Interviewer: The target is S-adenosyl-L-homocysteine hydrolase from Sphingorhabdus, with this sequence: MKKSTGGFAALAIAFSLVATPAQACWTNVEQDAARIANMNQMLMVSALRCRFGQHNFLDNYNRFIRNNNDVLSSQHHIIEGHYAKTAGHKAAFAELDKFMIGLSNYYGGGHGNPDCSKLEKLSHHLSKGRHDVESLAVLADEQVGVPRQAAQACSVNIAARR

The starting nanobody, numbered sequentially along its chain, is: EVQLLESGGGEVQPGGSLRLSCAASGFTISDYYMSWYRQAPGKQREWVSTIFRGGGTQYAESVKGRFTISRDNAKNTLYLQMSSLRAEDTAVYYCAKSRFPFFFNPFGEGLYWGQGTLVTVKP

This is the structural model for those sequences.
Amino acid sequence: MKKSTGGFAALAIAFSLVATPAQACWTNVEQDAARIANMNQMLMVSALRCRFGQHNFLDNYNRFIRNNNDVLSSQHHIIEGHYAKTAGHKAAFAELDKFMIGLSNYYGGGHGNPDCSKLEKLSHHLSKGRHDVESLAVLADEQVGVPRQAAQACSVNIAARR
Amino acid sequence: EVQLLESGGGEVQPGGSLRLSCAASGFTISDYYMSWYRQAPGKQREWVSTIFRGGGTQYAESVKGRFTISRDNAKNTLYLQMSSLRAEDTAVYYCAKSRFPFFFNPFGEGLYWGQGTLVTVKP
């Protein structure tokens, strides 16, 4: 059988392995952690901005962080765990860094430009003792909601929603 | 025993550059959020910059674009490259470690501190 000898076998274009993320949905628990991180980053950036005015709440924010450090740390570990599942354990720290820096840049860029007097009241409430995850998640949902980085919810039973 | 030893401070003219080092022992710096703080005479200590465990960085607005935080994990050493220095950058600079991503803390509570290195910017 006649066969043309192709001289181009060495020039085959190798596709780069692009790791397409698996379904990068966020569970309810992960979205609550993202809400709490979102509120915390909004408060942190705003505390730095508001400290030069009549509604300086930096001391309230520092008390909130001090009193709730374990709860906030646990929520950051949940977000890290999300990225460990979707990007692998090696990449999870870098993805968490991008998540947190993205939130800081969003609020530092003037988006959601919160009223310092409103945040003084909110931070005063938060500064009082330790809050549980459920309380923080409800408040974070009211104040800031889920950040866009975590907006894709996993499919849940929508028929059971009330 | 945990130690943080800052060095590299000195006198410099405005517009000049310095590189600060923080040699760490007793722990692995890449397991922590590592930060630089500074305290000018008569002023409250203020946050300057943080390097996150994954290598991400953040800066105070007053130093953004002029200062660069970095680390050398093999040497277990944190760095602050400072350029375009101004008189208001005159301060004692401290490095600090934290287990948590919350890098702003005006009193440094829960942070582990070095002894500091003095940077003086003089015309």
């Amino acid at each position: 059988m006649k066969k043309s000898t192709g001289g181009f076998a060495a020039l085959a274009i190798a596709f780069s392995l692009v790791a397409t993320p698996a379904q990068a949905c966020w569970t309810n628990v992960e979205q609550d952690a993202a809400r709490i991180a979102n509120m915390n980053q909004m408060l942190m950036v705003s505390a730095l901005r508001c400290r030069f005015g009549q509604h300086n709440f930096l001391d309230n924010y520092n008390r909130f962080i001090r009193n709730n450090n374990d709860v906030l740390s646990s929520q950051h570990h949940i977000i890290e765990g999300h990225y460990a599942k979707t990007a692998g354990h090696k990449a999870a720290f870098a993805e968490l860094d991008k998540f947190m820096i993205g939130l800081s840049n969003y609020y530092g860029g003037g988006h959601g430009n919160p009223d310092c007097s409103k945040l003084e009241k909110l931070s005063h409430h938060l500064s009082k003792g330790r809050h549980d995850v459920e309380s923080l998640a409800v408040l974070a949902d009211e104040q800031v909601g889920v950040p866009r980085q975590a907006a894709q919810a996993c499919s849940v039973n929508i028929a059971a929603r009330r | 025993e945990v130690q943080l030893l800052e060095s590299g401070g000195g006198e410099v003219q405005p517009g000049g550059s310095l590189r600060l080092s923080c040699a760490a022992s007793g722990f692995t710096i890449s397991d922590y959020y590592m930060s630089w703080y500074r305290q000018a005479p008569g002023k409250q200590r203020e946050w300057v910059s943080t390097i996150f465990r994954g290598g991400g960085t953040q800066y105070a607005e007053s130093v953004k674009g002029r200062f660069t935080i970095s680390r050398d994990n093999a040497k277990n050493t944190l760095y602050l490259q400072m350029s375009s220095l101004r008189a208001e950058d005159t301060a004692v600079y401290y490095c600090a470690k934290s287990r948590f991503p919350f890098f702003f803390n005006p009193f440094g509570e829960g942070l582990y501190w070095g002894q500091g290195t003095l940077v003086t910017v003089k015309p």

All structures and binding outcomes here are computed predictions, not measurements.

What does G110L in the binder's CDR3 do?

Designer: Predicted affinity increases greatly, and this variant becomes the reference. Glycine has no stable contact, whereas leucine rests against target I65 and R66, probably burying nonpolar surface along that helix. The pose also shifts: binder F102 gains target S73 and H77, and F103 gains L72, while F100 leaves S73 and F104 leaves L48 and L58. The benefit may therefore extend beyond the leucine.

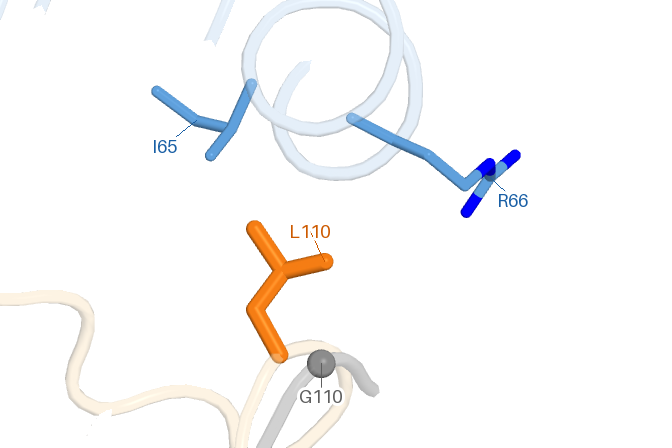
G110L beside target I65 and R66, with the old binder laid onto the new pose, the old side chain gray, the new one orange and target residues blue. Throughout, dashed lines are the polar contacts of just the one model drawn; a bond that most other predictions lack is treated as absent in the text.

Interviewer: What about G56S in CDR2?

Designer: It ranks worse, so the reference stays. Serine keeps glycine's backbone hydrogen bond to target D97 and adds another hydrogen bond and close contact with the same residue. These contacts don't explain the decline.

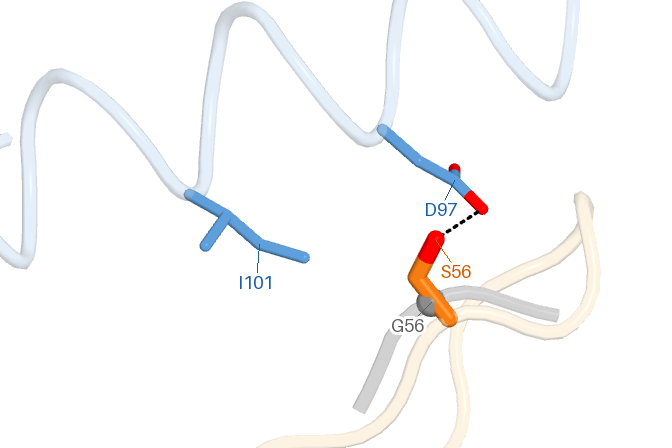
G56S near target D97 and I101.

Interviewer: How does F52L/F102S/F107M, spanning CDR2 and CDR3, fare?

Designer: Predicted binding is sharply reduced, and no reliable complex emerges. In the reference, binder F52 lies against target D97 and I101, F102 against S73, H76 and H77, and F107 against M44, A47, L48, L58 and Y61. Removing these rings plausibly strips away much of the packing, but no single replacement can be blamed.

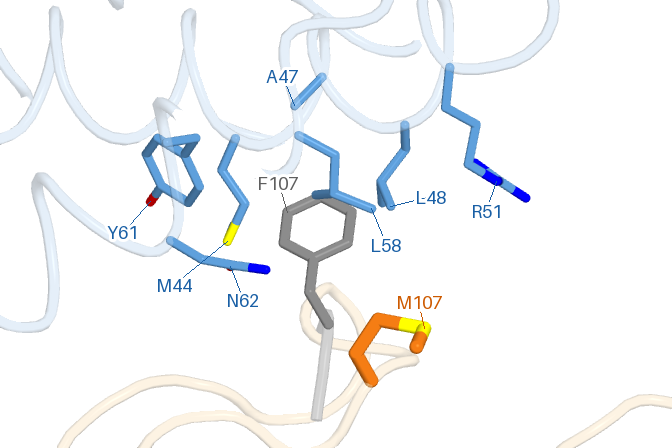
F107M among target M44, A47, L48, L58 and Y61.

Interviewer: And F52R alone?

Designer: It ranks far worse. The ring contacting target D97 and I101 is gone, and the binder's placement becomes uncertain. Arginine could in principle pair with the aspartate, but this spot seems to prefer a broad nonpolar face.

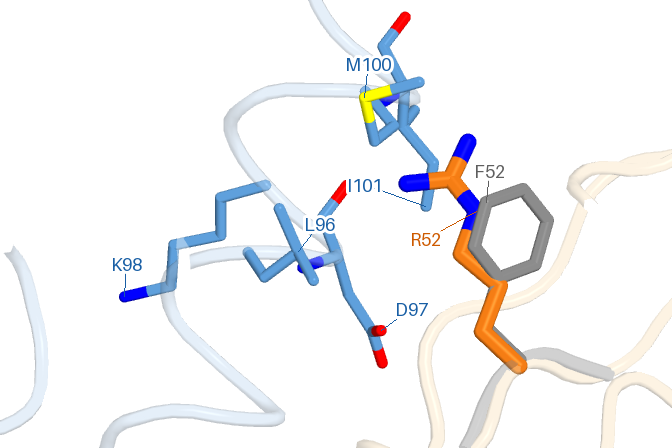
F52R, laid onto the earlier pose, near target D97, K98 and I101.

Interviewer: What happens with G56D?

Designer: Predicted affinity decreases. The backbone hydrogen bond survives, and the aspartate touches target D97 and I101. However, it puts a negative charge beside that of D97, which likely costs more than the packing returns.

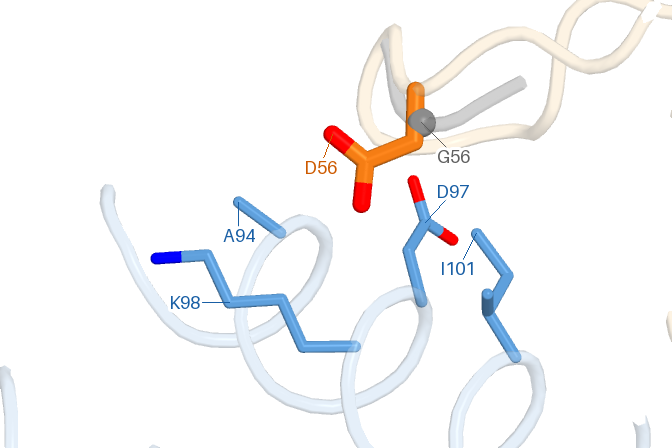
G56D near target D97, K98 and I101.

Interviewer: What about G54A, in the same loop?

Designer: It is predicted to impair binding severely. Binder G54 hydrogen-bonds to target D97 through its backbone, and with alanine there is no trustworthy pose. The turn may lack room for a methyl group, or need backbone angles that glycine adopts most easily.

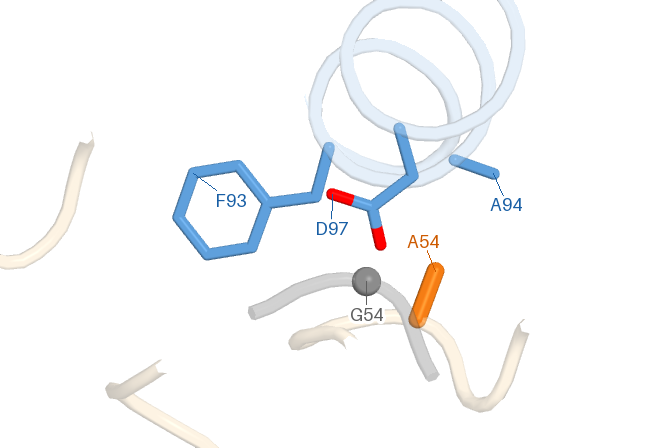
G54A near target F93, A94 and D97.

Interviewer: And next door, R53Y?

Designer: Predicted affinity decreases steeply. Arginine forms a salt bridge with target E80 and leans against F93, while the tyrosine variant has no well-defined placement. Tyrosine could offer packing but no positive charge, which suggests the salt bridge matters.

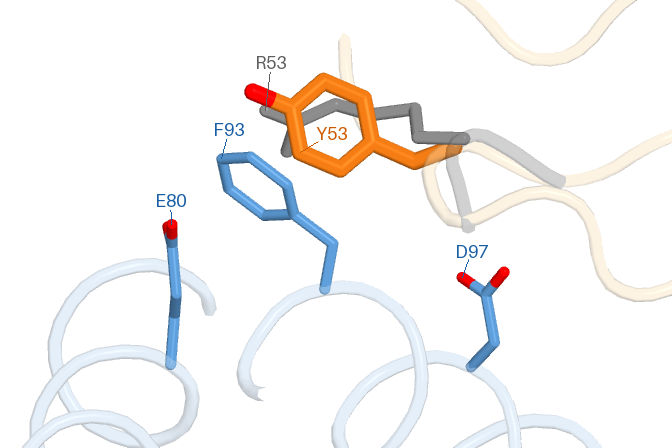
R53Y near target E80, F93 and D97.

Interviewer: How does G56Y compare with the reference?

Designer: It ranks far worse. Tyrosine contacts target D97 and I101 but loses glycine's backbone hydrogen bond, and the pose moves. Binder F102 and F103 give up the contacts gained with G110L, F104 returns to target L48 and L58, and F100 meets target H76. The bulky ring apparently displaces CDR2, with effects reaching CDR3.

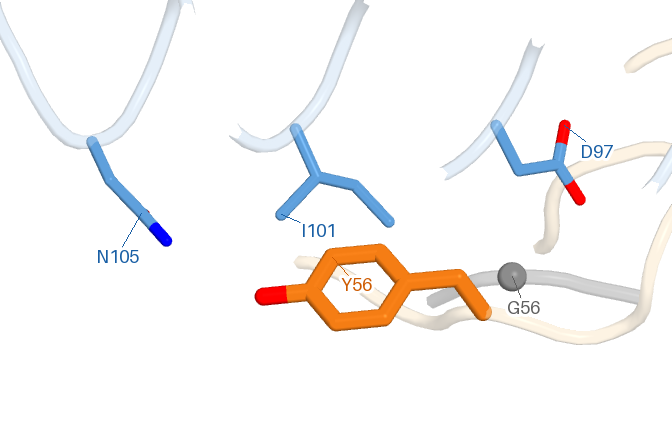
G56Y near target D97, I101 and N105.

Interviewer: In CDR3, what does F100N do?

Designer: It is predicted to improve binding, making G110L/F100N the reference. Phenylalanine simply rests against target N69, whereas asparagine hydrogen-bonds to N69 and S73. A small amide seems better matched to this polar stretch of helix, even though binder L110 loses contact with target I65.

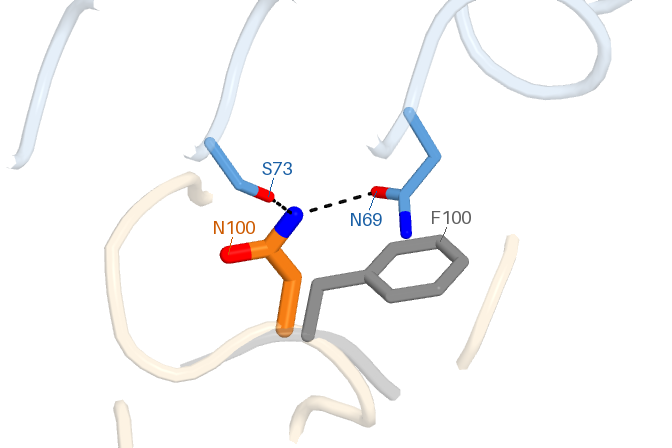
F100N beside target N69 and S73.

Interviewer: What does R53Y do on this new reference?

Designer: Predicted binding is again greatly reduced. Without arginine's contacts to target E80 and F93, no dependable pose appears. The gain in CDR3 evidently does not compensate for this loss in CDR2.

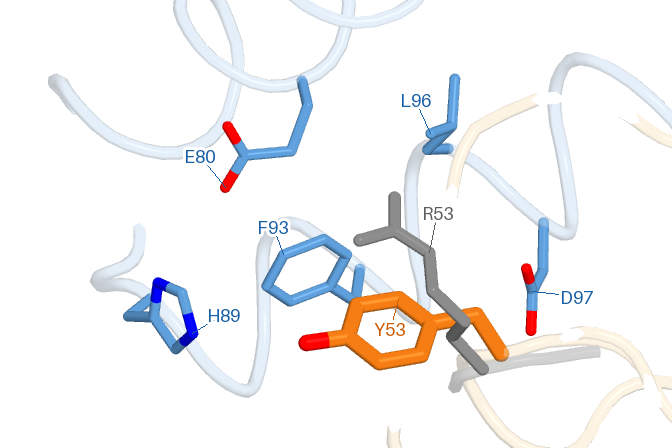
R53Y among target E80, H89, F93, L96 and D97.

Interviewer: And F52V?

Designer: It is expected to reduce affinity substantially. Valine still reaches target D97 and I101, but the pose shifts. Binder G55 and G56 lose their backbone hydrogen bonds to D97, and binder Q58 leaves I101. Together with F52R, this suggests that the phenylalanine ring holds the whole loop in position.

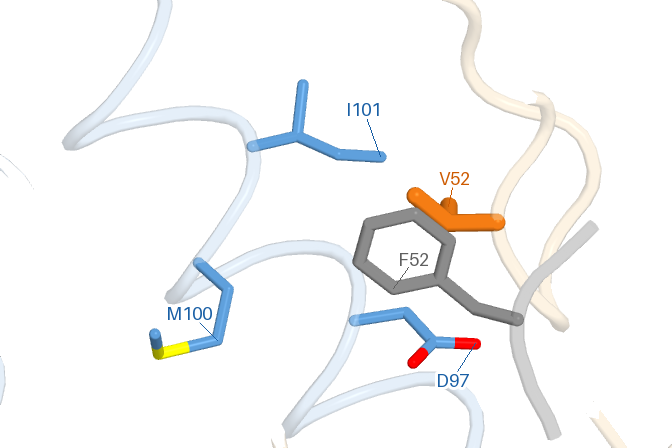
F52V near target D97, M100 and I101.

Interviewer: What comes of Q58N, further along CDR2?

Designer: The variant ranks worse. Glutamine lies against target I101, while the shorter asparagine only grazes target I101 and N105, so lost reach is a plausible cause. Elsewhere, binder F103 gains target S73, F107 loses target M44, and L110 trades target N69 for I65.

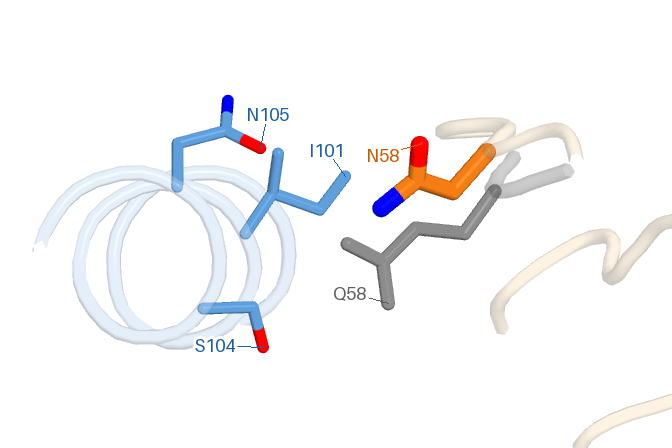
Q58N near target I101, S104 and N105.

Interviewer: How about F52R/F103P/P106S?

Designer: Predicted affinity decreases sharply, and the binder cannot be placed with confidence. Besides F52, this removes binder F103, which contacts target I65, L72 and H76, and P106, which contacts target M44 and L48. F52R alone already ranks far worse on an earlier reference, so the effects of the other two replacements remain unclear.

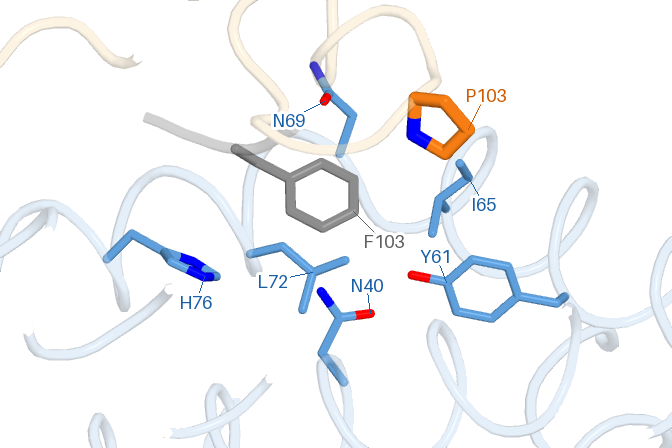
F103P, laid onto the earlier pose, near target I65, L72 and H76.

Interviewer: What about G56S/Q58I/P101G?

Designer: Predicted binding is greatly improved, and all three replacements join the reference. Binder S56 keeps the backbone hydrogen bond to target D97 and adds another bond and packing. I58 takes over glutamine's contact with target I101, now pairing two hydrophobic side chains. Binder position 101 has no stable contact before or after, though glycine may let CDR3 relax. Binder F102 gains target H76 and L110 regains I65, while N100 loses its bond to S73. No replacement can take sole credit, and since G56S alone ranks worse earlier, any value it has depends on context.

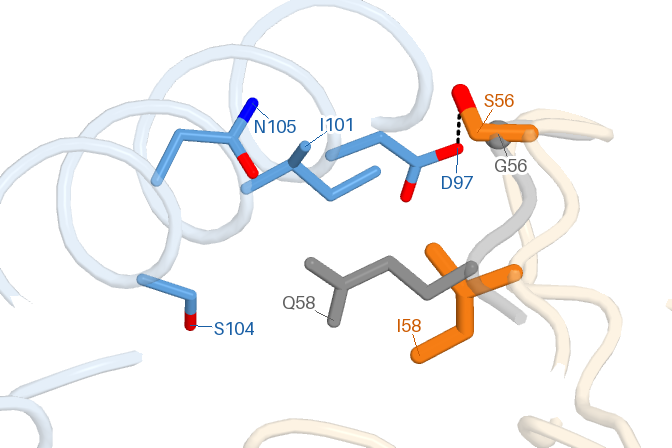
G56S/Q58I near target D97, I101, S104 and N105.

Interviewer: And S56G/I58L/F107V?

Designer: It is predicted to impair binding, so the reference stands. Binder G56 keeps only the backbone bond to target D97, and the new leucine meets target S104 instead of I101. Valine at 107 retains target L48, L58 and Y61 but no longer reaches M44 or A47. Binder N100 recovers its bond to target S73, while F102 loses H76 and L110 loses I65. Thinner hydrophobic packing is a reasonable explanation, though the three effects cannot be separated.

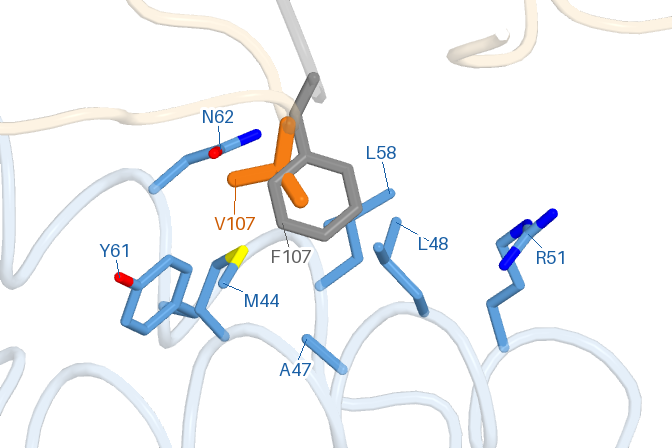
F107V among target M44, A47, L48, L58 and Y61.

Interviewer: Which design is best overall?

Designer: G56S/Q58I/F100N/P101G/G110L, which ranks far better than the start and has a confidently predicted interface. Its sequence is: EVQLLESGGGEVQPGGSLRLSCAASGFTISDYYMSWYRQAPGKQREWVSTIFRGGSTIYAESVKGRFTISRDNAKNTLYLQMSSLRAEDTAVYYCAKSRNGFFFNPFGELLYWGQGTLVTVKP

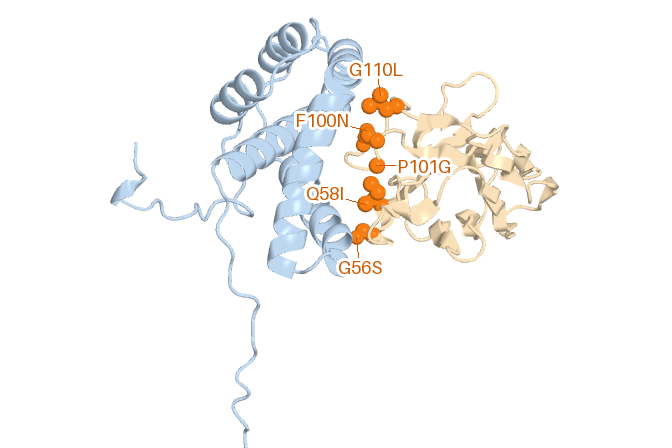
The whole final complex, with the target pale blue, the binder pale orange and side chains that differ from the start as orange spheres.

Interviewer: What does this target want from a binder?

Designer: In CDR2, the predictions favor an aromatic F52 against target D97 and I101, a positive R53 for target E80, and a compact turn at 54 to 56 whose backbone hydrogen-bonds to D97. Glycine suits binder position 54, while serine at 56 is favored only in combination, here with hydrophobic I58 and flexible G101.

In CDR3, they favor a small polar N100 facing target N69 and a hydrophobic L110 near target I65. The best design also keeps binder F102 and F103 against the helical surface around target L72 and H76, P106 and F107 on the nonpolar patch around target M44 and L48, and E109 in a salt bridge with target R66, although none of these is varied alone.

The predictions argue against shrinking or charging binder F52, removing the charge at 53, enlarging G54, placing an acidic or bulky residue at 56, or putting a short polar side chain at 58.